# Side-chain replacements in a minibinder against a DUF2202 protein

One arginine stands out at this site on a DUF2202 domain-containing protein from Rhodospirillales. It projects from a helix and meets a 74-residue minibinder with everything an arginine can offer: charge, hydrogen bonding and a long flank for hydrophobic side chains to lean on.

Target sequence: MTCRRDMEPCGCSTPEGHGRCLTDAARAALLAALDMEYRAAAVYEAVLRRFGPMPPFTHVLRSEQRHAAVLGALLEGHGVAAPPSSYDPAQVSLPASLWEACEAAAAGKEASAERYDRDLLPAAEGHEEVRTVFLRLRDAALHCQLPAFRHWIELHRREEPTGDAA

Starting binder: MKKEIKILLEDIEDLLKKMEEFGSKDSLKKLYKKLKKLQKEAFNSDDSKIFDKIDKLLFKIAIYIAKVERREKK

Here is the predicted structure of the unmutated complex.
């Protein structure tokens, strides 16, 4: 299951290449996390295409692309080929307004954190390197990305006389 | 402030290269908290690279903390 430094029974990549030591559950969790980042990036790109470039979407899109690269590298380090994204931003269904898109993005970050807690972290039990990355991603979602969306919503609530902002 | 943040991030990145083998868990955790606070101050930055650069550093620090914790268990 977990490969250690003093036991390297295969060509695993952690710390020197332990990809073949992932359990099926941990591999599935890594692929699921990667899929979550791909989906989020496609949504944010769709928002930017429709509404124009703006924080927080420019900031979080860049971060999601980097998070996907981190997860991909972690998969490849364990001998698992990282799939490319199958999501097309042109096919993403968006809410009618930017406000609704920001609210959905915030809710999405809350849901991501819940999935890490409920499904992904338990599935990575025994895989310290994977769990460290998952914990950082959970923290990024809750304490960096979600606040960015909430900050945008609060800032524009004072500036826009829309009925929803009341 | 943007210039100061960029200079600080470069210094922190260089420091982290040295701390990979030598950093204490306590000093790494303090840096982690400071960078999270700094990242919140960058929400409205017109340079999205600053926000992402801080996130990259936070990943590195989290990994280093895990390495230190493993060493302390041995």
């Amino acid at each position: 299951m977990t490969c250690r430094r003093d036991m390297e029974p295969c060509g695993c990549s952690t710390p020197e290449g332990h990809g073949r030591c992932l359990t099926d559950a941990a591999r599935a969790a890594l692929l699921a996390a990667l899929d979550m980042e791909y989906r989020a990036a496609a949504v944010y790109e769709a928002v930017l295409r429709r509404f124009g470039p703006m924080p927080p979407f420019t900031h979080v899109l860049r971060s999601e692309q980097r998070h996907a690269a981190v997860l991909g590298a972690l998969l490849e380090g364990h001998g698992v080929a990282a799939p490319p994204s199958s999501y097309d931003p042109a096919q993403v269904s968006l809410p009618a307004s930017l406000w609704e898109a920001c609210e959905a993005a915030a809710a999405g970050k809350e849901a991501s954190a819940e999935r890490y807690d409920r499904d992904l972290l338990p599935a990575a039990e025994g895989h310290e390197e994977v769990r460290t990355v998952f914990l950082r991603l959970r923290d990024a979602a809750l304490h960096c990305q979600l606040p960015a969306f909430r900050h945008w919503i609060e800032l524009h609530r004072r500036e826009e006389p829309t009925g929803d902002a009341a | 402030m943007k210039k100061e943040i960029k200079i600080l991030l470069e210094d922190i990145e260089d420091l982290l290269k040295k701390m990979e083998e030598f950093g204490s868990k306590d000093s790494l955790k303090k840096l982690y908290k400071k960078l999270k606070k700094l990242q919140k101050e960058a929400f409205n930055s017109d340079d999205s690279k600053i926000f992402d650069k801080i996130d990259k550093l936070l990943f590195k620090i989290a990994i280093y903390i895990a390495k230190v914790e493993r060493r302390e268990k041995k």

All structures and binding outcomes here are predictions, with no experiments behind them.

That arginine is R136. The binder's helix 3 lies across it and across the target helix carrying H59, R62, R66 and H67, while its helix 2 faces the target from R136 to H151. Each mutant is compared with its parent, the best design up to that point.

## D52E

The D52E mutant is predicted to bind far less avidly than the parent. In helix 3, D52 rests against target R62 and forms a salt bridge with R66. Glutamate keeps the charge but adds a methylene, and the binder can no longer be placed reliably. The position of the charge may matter as much as its presence.

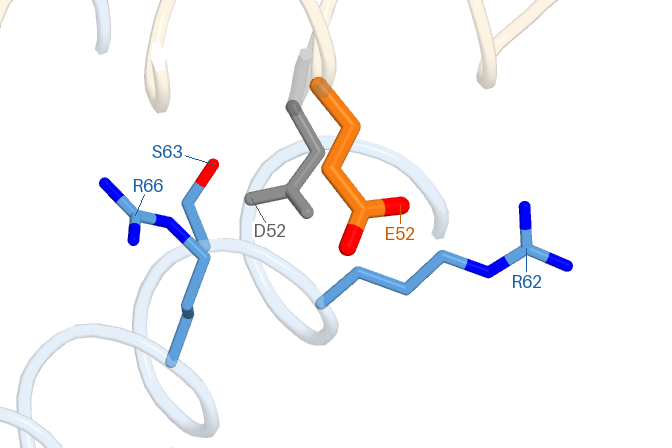
D52E, with the old side chain in gray, the new one in orange, and target R62, S63 and R66 in blue. Dashes in these pictures mark polar contacts in a single prediction; the discussion ignores those that don't recur across predictions.

## N44E

Following N44E, predicted binding is essentially unaltered. N44, at the end of helix 2, hydrogen-bonds to target H151, which glutamate only grazes. Elsewhere, binder K36 settles against target D139 and binder F43 leaves target P147. The hydrogen bond seems dispensable, and the parent stays.

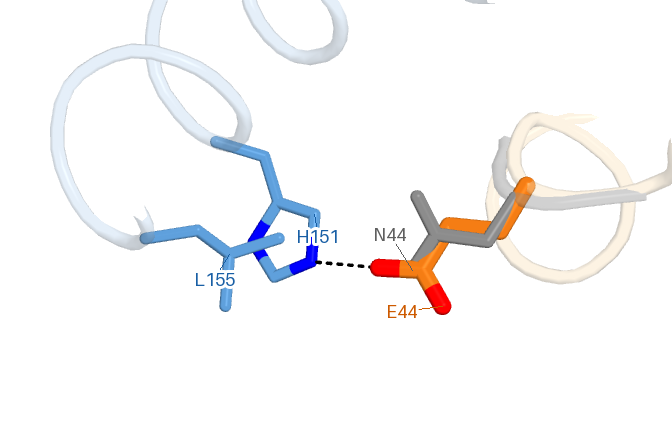
N44E beside target H151 and L155.

## F59W

With F59W, the target is expected to be bound far worse than by the parent. F59 in helix 3 nestles among target R66, H67, V70, R136 and L137. Tryptophan yields no dependable binding arrangement, perhaps because its double ring is too large for that space.

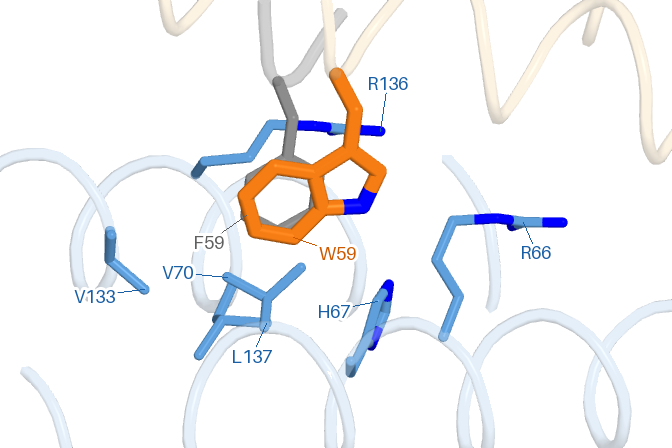
F59W among target R66, H67, V70, V133, R136 and L137.

## K40L

Relative to the parent, K40L strengthens the predicted association. K40 in helix 2 only brushes target H143, whereas leucine lies against P147. Binder F43 meanwhile trades that proline for side-chain contact with target H59. A nonpolar side chain plausibly suits the surface around the proline ring better than a charged one. K40L is carried forward.

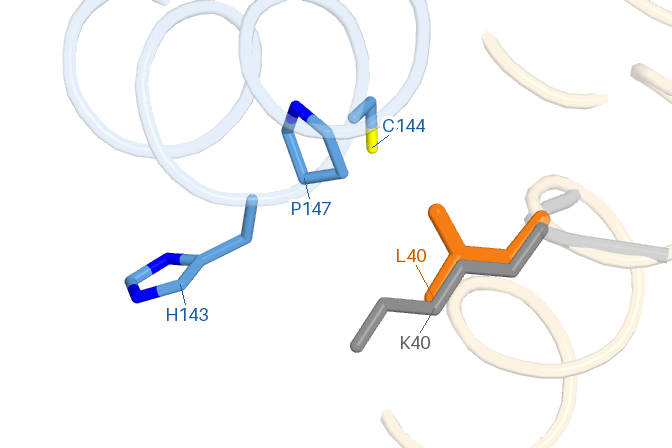
K40L near target H143, C144 and P147.

## F59Y

F59Y versus the parent: far weaker, by prediction. F59 touches target H67, V70, R136 and L137, and adding just a hydroxyl leaves the binder without a convincing placement. A polar group is costly to bury beside valine and leucine, and, as with tryptophan, there may simply be no room.

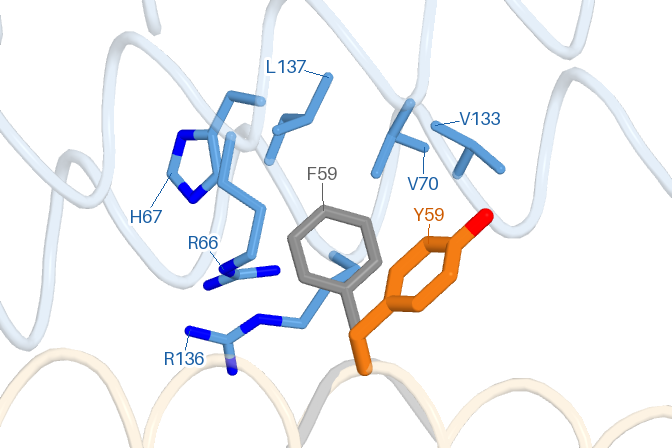
F59Y laid onto the parent's pose, with target R66, H67, V70, V133, R136 and L137.

## L58W

The binder with L58W is expected to bind far less avidly than the parent. L58 in helix 3 leans on target R136. Tryptophan keeps that contact and reaches A140, and new hydrogen bonds join the binder's A42 backbone to target H59 and binder D55 to target S63.

However, binder Y32 loses its hold on R136, and binder K36 loses its salt bridge to target D139. The bulky ring appears to disturb a network worth more than the added contacts.

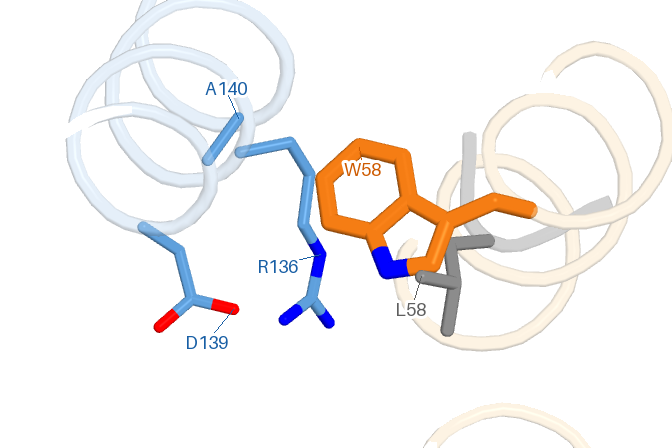
L58W with target R136, D139 and A140.

## A62R

The A62R mutant is predicted to bind much more weakly than the parent. A62 in helix 3 sits directly against target R136, and no trustworthy complex emerges with arginine there. Crowding and repulsion between positive charges are both plausible causes.

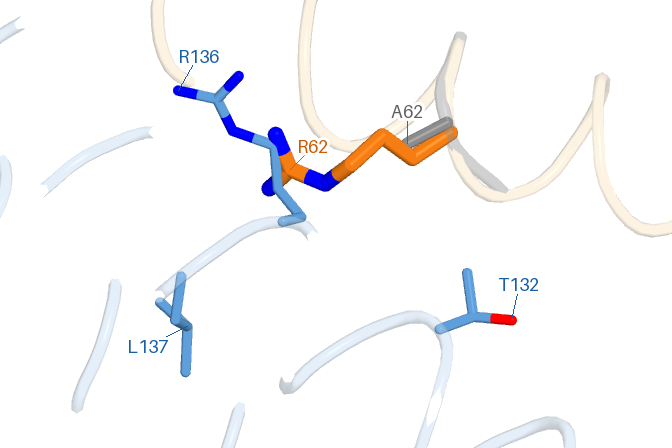
A62R laid onto the parent's pose, with target T132, R136 and L137.

## D52Q

Following D52Q, predicted binding is reduced. In this parent, D52 touches target R62, hydrogen-bonds to S63 and pairs with the charge of R66. Glutamine keeps the R62 and S63 contacts and bonds to the backbone of H59, but offers R66 only a hydrogen bond. Binder D55 also loses its packing and salt bridge with R66. Neutral hydrogen bonds seem a poor exchange for those charge pairs.

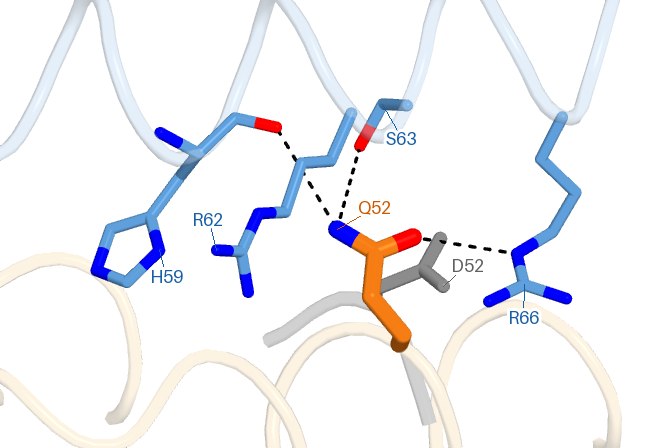
D52Q with target H59, R62, S63 and R66.

## K36G

With K36G, the target is predicted to be bound less well than by the parent. Glycine removes the salt bridge from helix 2 to target D139 and makes no lasting contact of its own. Binder Y32 moves against D139, apparently without making up the loss. Glycine may also loosen the helix.

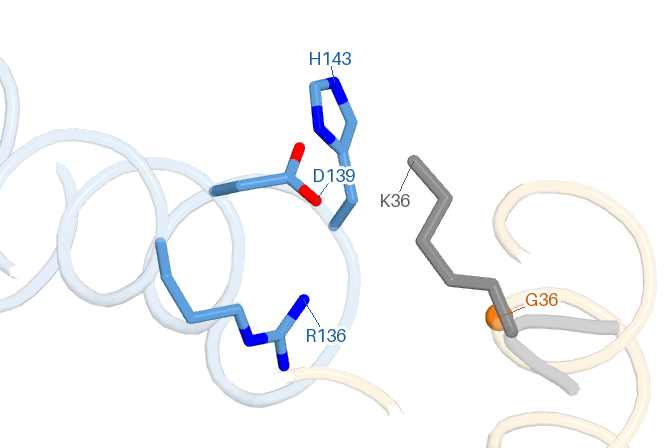
K36G near target R136, D139 and H143.

## D55L

Relative to the parent, D55L greatly weakens the modelled association. D55 in helix 3 forms salt bridges with target R66 and R136 and a hydrogen bond with H67. Leucine has a similar shape but can make none of these bonds, which probably explains why the binder finds no well-defined position.

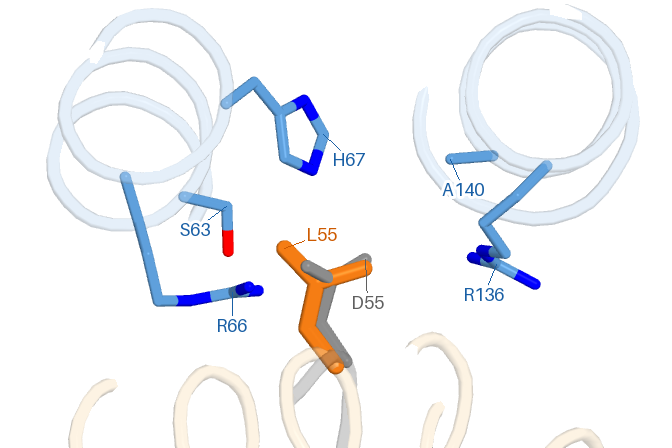
D55L laid onto the parent's pose, with target S63, R66, H67, R136 and A140.

## S48I

S48I versus the parent: stronger predicted binding. Near the start of helix 3, S48 touches only target H59, while isoleucine spreads across T58, H59 and R62. Even polar residues expose carbon surfaces, and covering them is the likely benefit. Although binder L40 loses contact with target P147, S48I joins K40L in the parent.

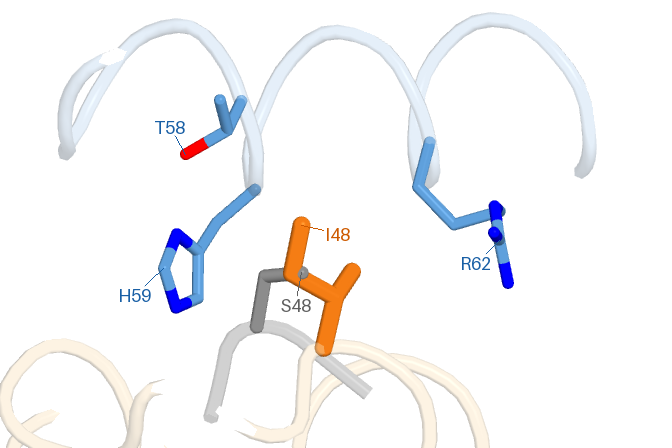
S48I against target T58, H59 and R62.

## K36Y

The binder with K36Y is expected to bind far less avidly than the parent. Tyrosine gives up the salt bridge to target D139, instead lying against D139 and H143 and hydrogen-bonding to R136. Binder Y32 loses its own hydrogen bond to R136, binder D52 loses packing with target R62, and binder K56 approaches the like-charged target R66. Together with K36G, this suggests that lysine's charge matters here.

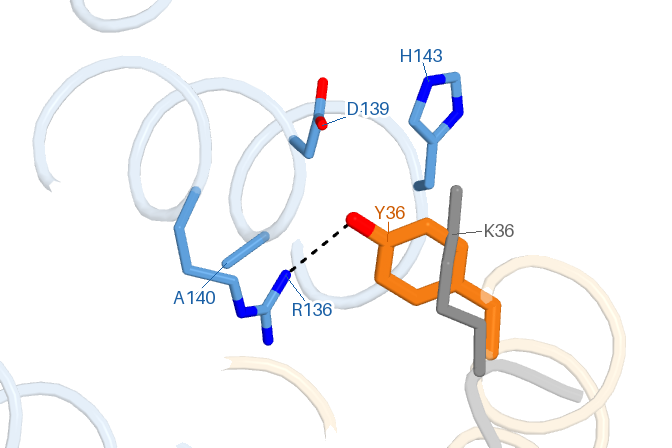
K36Y with target R136, D139, A140 and H143.

## N44F

The N44F mutant is predicted to bind less avidly than the parent. N44 has no persistent target contact in this parent, and phenylalanine gains one with H151. Binder L40 regains target P147, but binder F43 exchanges target V60 and C144 for P55, and the binder's S45 backbone loses its hydrogen bond to target H59. The new contact seems to come at its neighbors' expense.

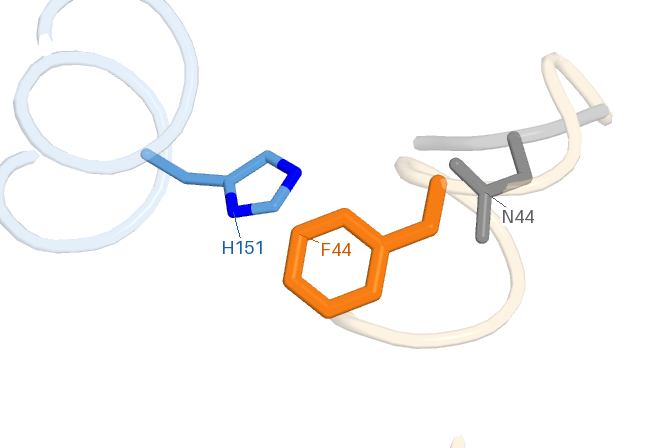
N44F beside target H151.

## D55G

Following D55G, predicted binding falls sharply. Here D55 lies against target R66, hydrogen-bonds to H67 and forms a salt bridge with R136. With the side chain gone, the binder's placement becomes uncertain. Since both glycine and leucine fare badly, the missing carboxylate is a likelier cause than size.

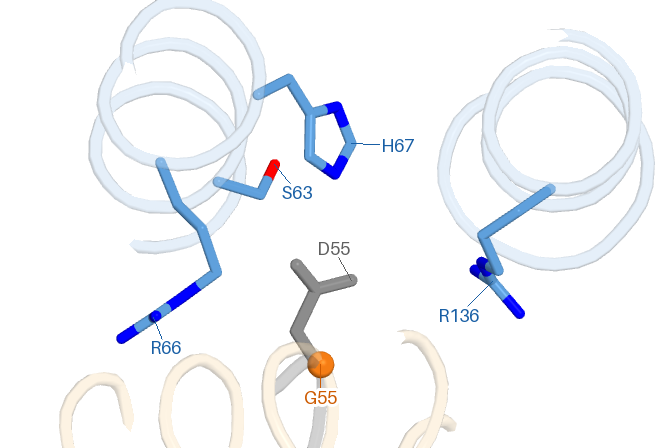
D55G laid onto the parent's pose, with target S63, R66, H67 and R136.

## D55I

With D55I, the target is expected to be bound far worse than by the parent. Isoleucine does find a place against target S63 and R66, but the bonds to H67 and R136 disappear. Binder D52 also loses a salt bridge to target R62, binder F51 leaves target C144, and binder K56 nears the positive R66. Nonpolar contact appears unable to substitute for aspartate's polar bonds.

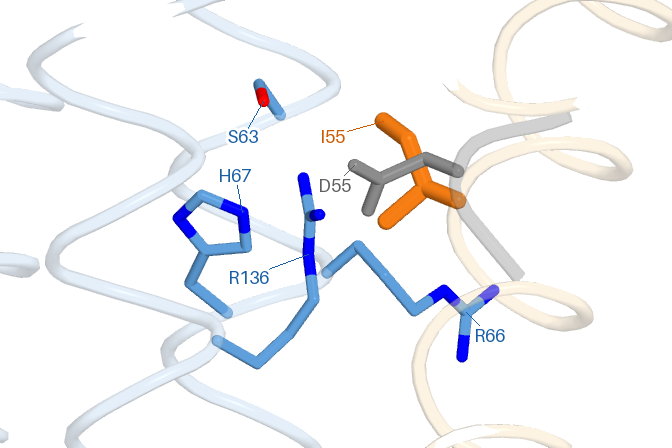
D55I with target S63, R66, H67 and R136.

## F43W

Relative to the parent, F43W greatly weakens the computed association. F43 in helix 2 sits among target P56, H59, V60, C144 and A148. Tryptophan touches the same residues, and binder L40 even regains target P147. The contacts do not explain this result.

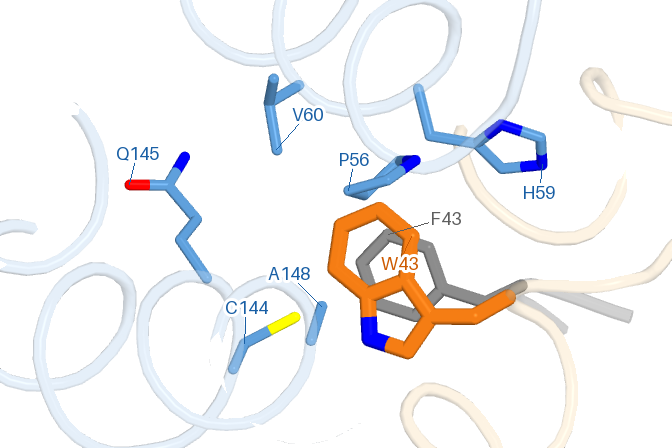
F43W among target P56, H59, V60, C144, Q145 and A148.

## L40F

The binder with L40F is predicted to bind about as avidly as the parent. L40 now rests on target C144, whereas phenylalanine reaches P147 and A148, and binder F43 picks up target W152. One set of nonpolar contacts seems about as good as the other, so leucine stays.

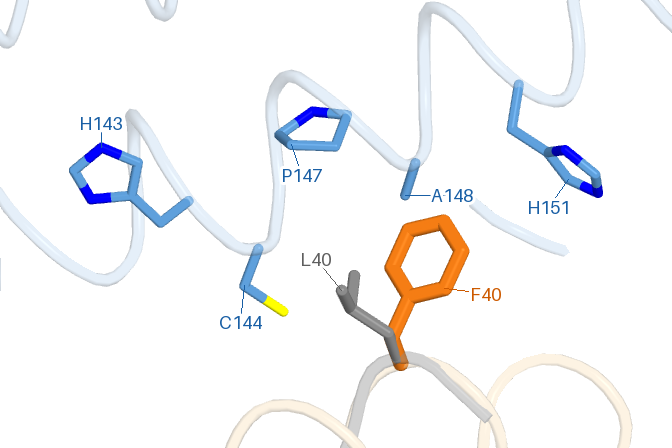
L40F near target H143, C144, P147, A148 and H151.

## The final design: K40L/S48I

The best design overall is K40L/S48I. Its interface is modelled with confidence, and it is predicted to bind far better than the starting binder.

Final sequence: MKKEIKILLEDIEDLLKKMEEFGSKDSLKKLYKKLKKLQLEAFNSDDIKIFDKIDKLLFKIAIYIAKVERREKK

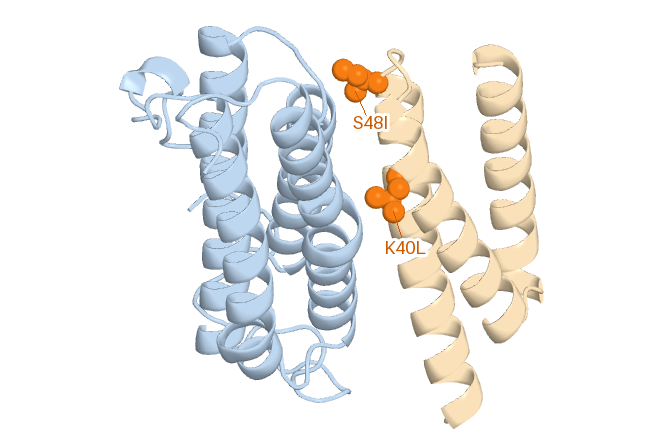
The final complex, with the target in pale blue, the binder in pale orange and the K40L/S48I side chains as orange spheres.

## What this target wants from a binder

The predictions favor complementary charges in specific places. Binder D52 and D55 serve the target's arginines R62, R66 and R136, and binder K36 pairs with target D139. Every uncharged replacement tried at these positions lowers predicted binding, as does the longer acid at 52.

They also favor keeping phenylalanine at binder positions 43 and 59, and leucine at 58 and alanine at 62 against target R136. Each enlargement tried at these positions is predicted to be very costly. Binder Y32 bonds to target R136 and D139 and looks worth preserving, although no mutant tests it directly.

The predicted gains come from hydrophobic side chains at lightly engaged binder positions: leucine at 40, where phenylalanine does about as well, and isoleucine at 48. That approach does not extend to 44, which tolerates glutamate but does worse with phenylalanine. On these predictions, the things to avoid are removing the salt bridges, crowding target R136 and adding a contact that displaces those around it.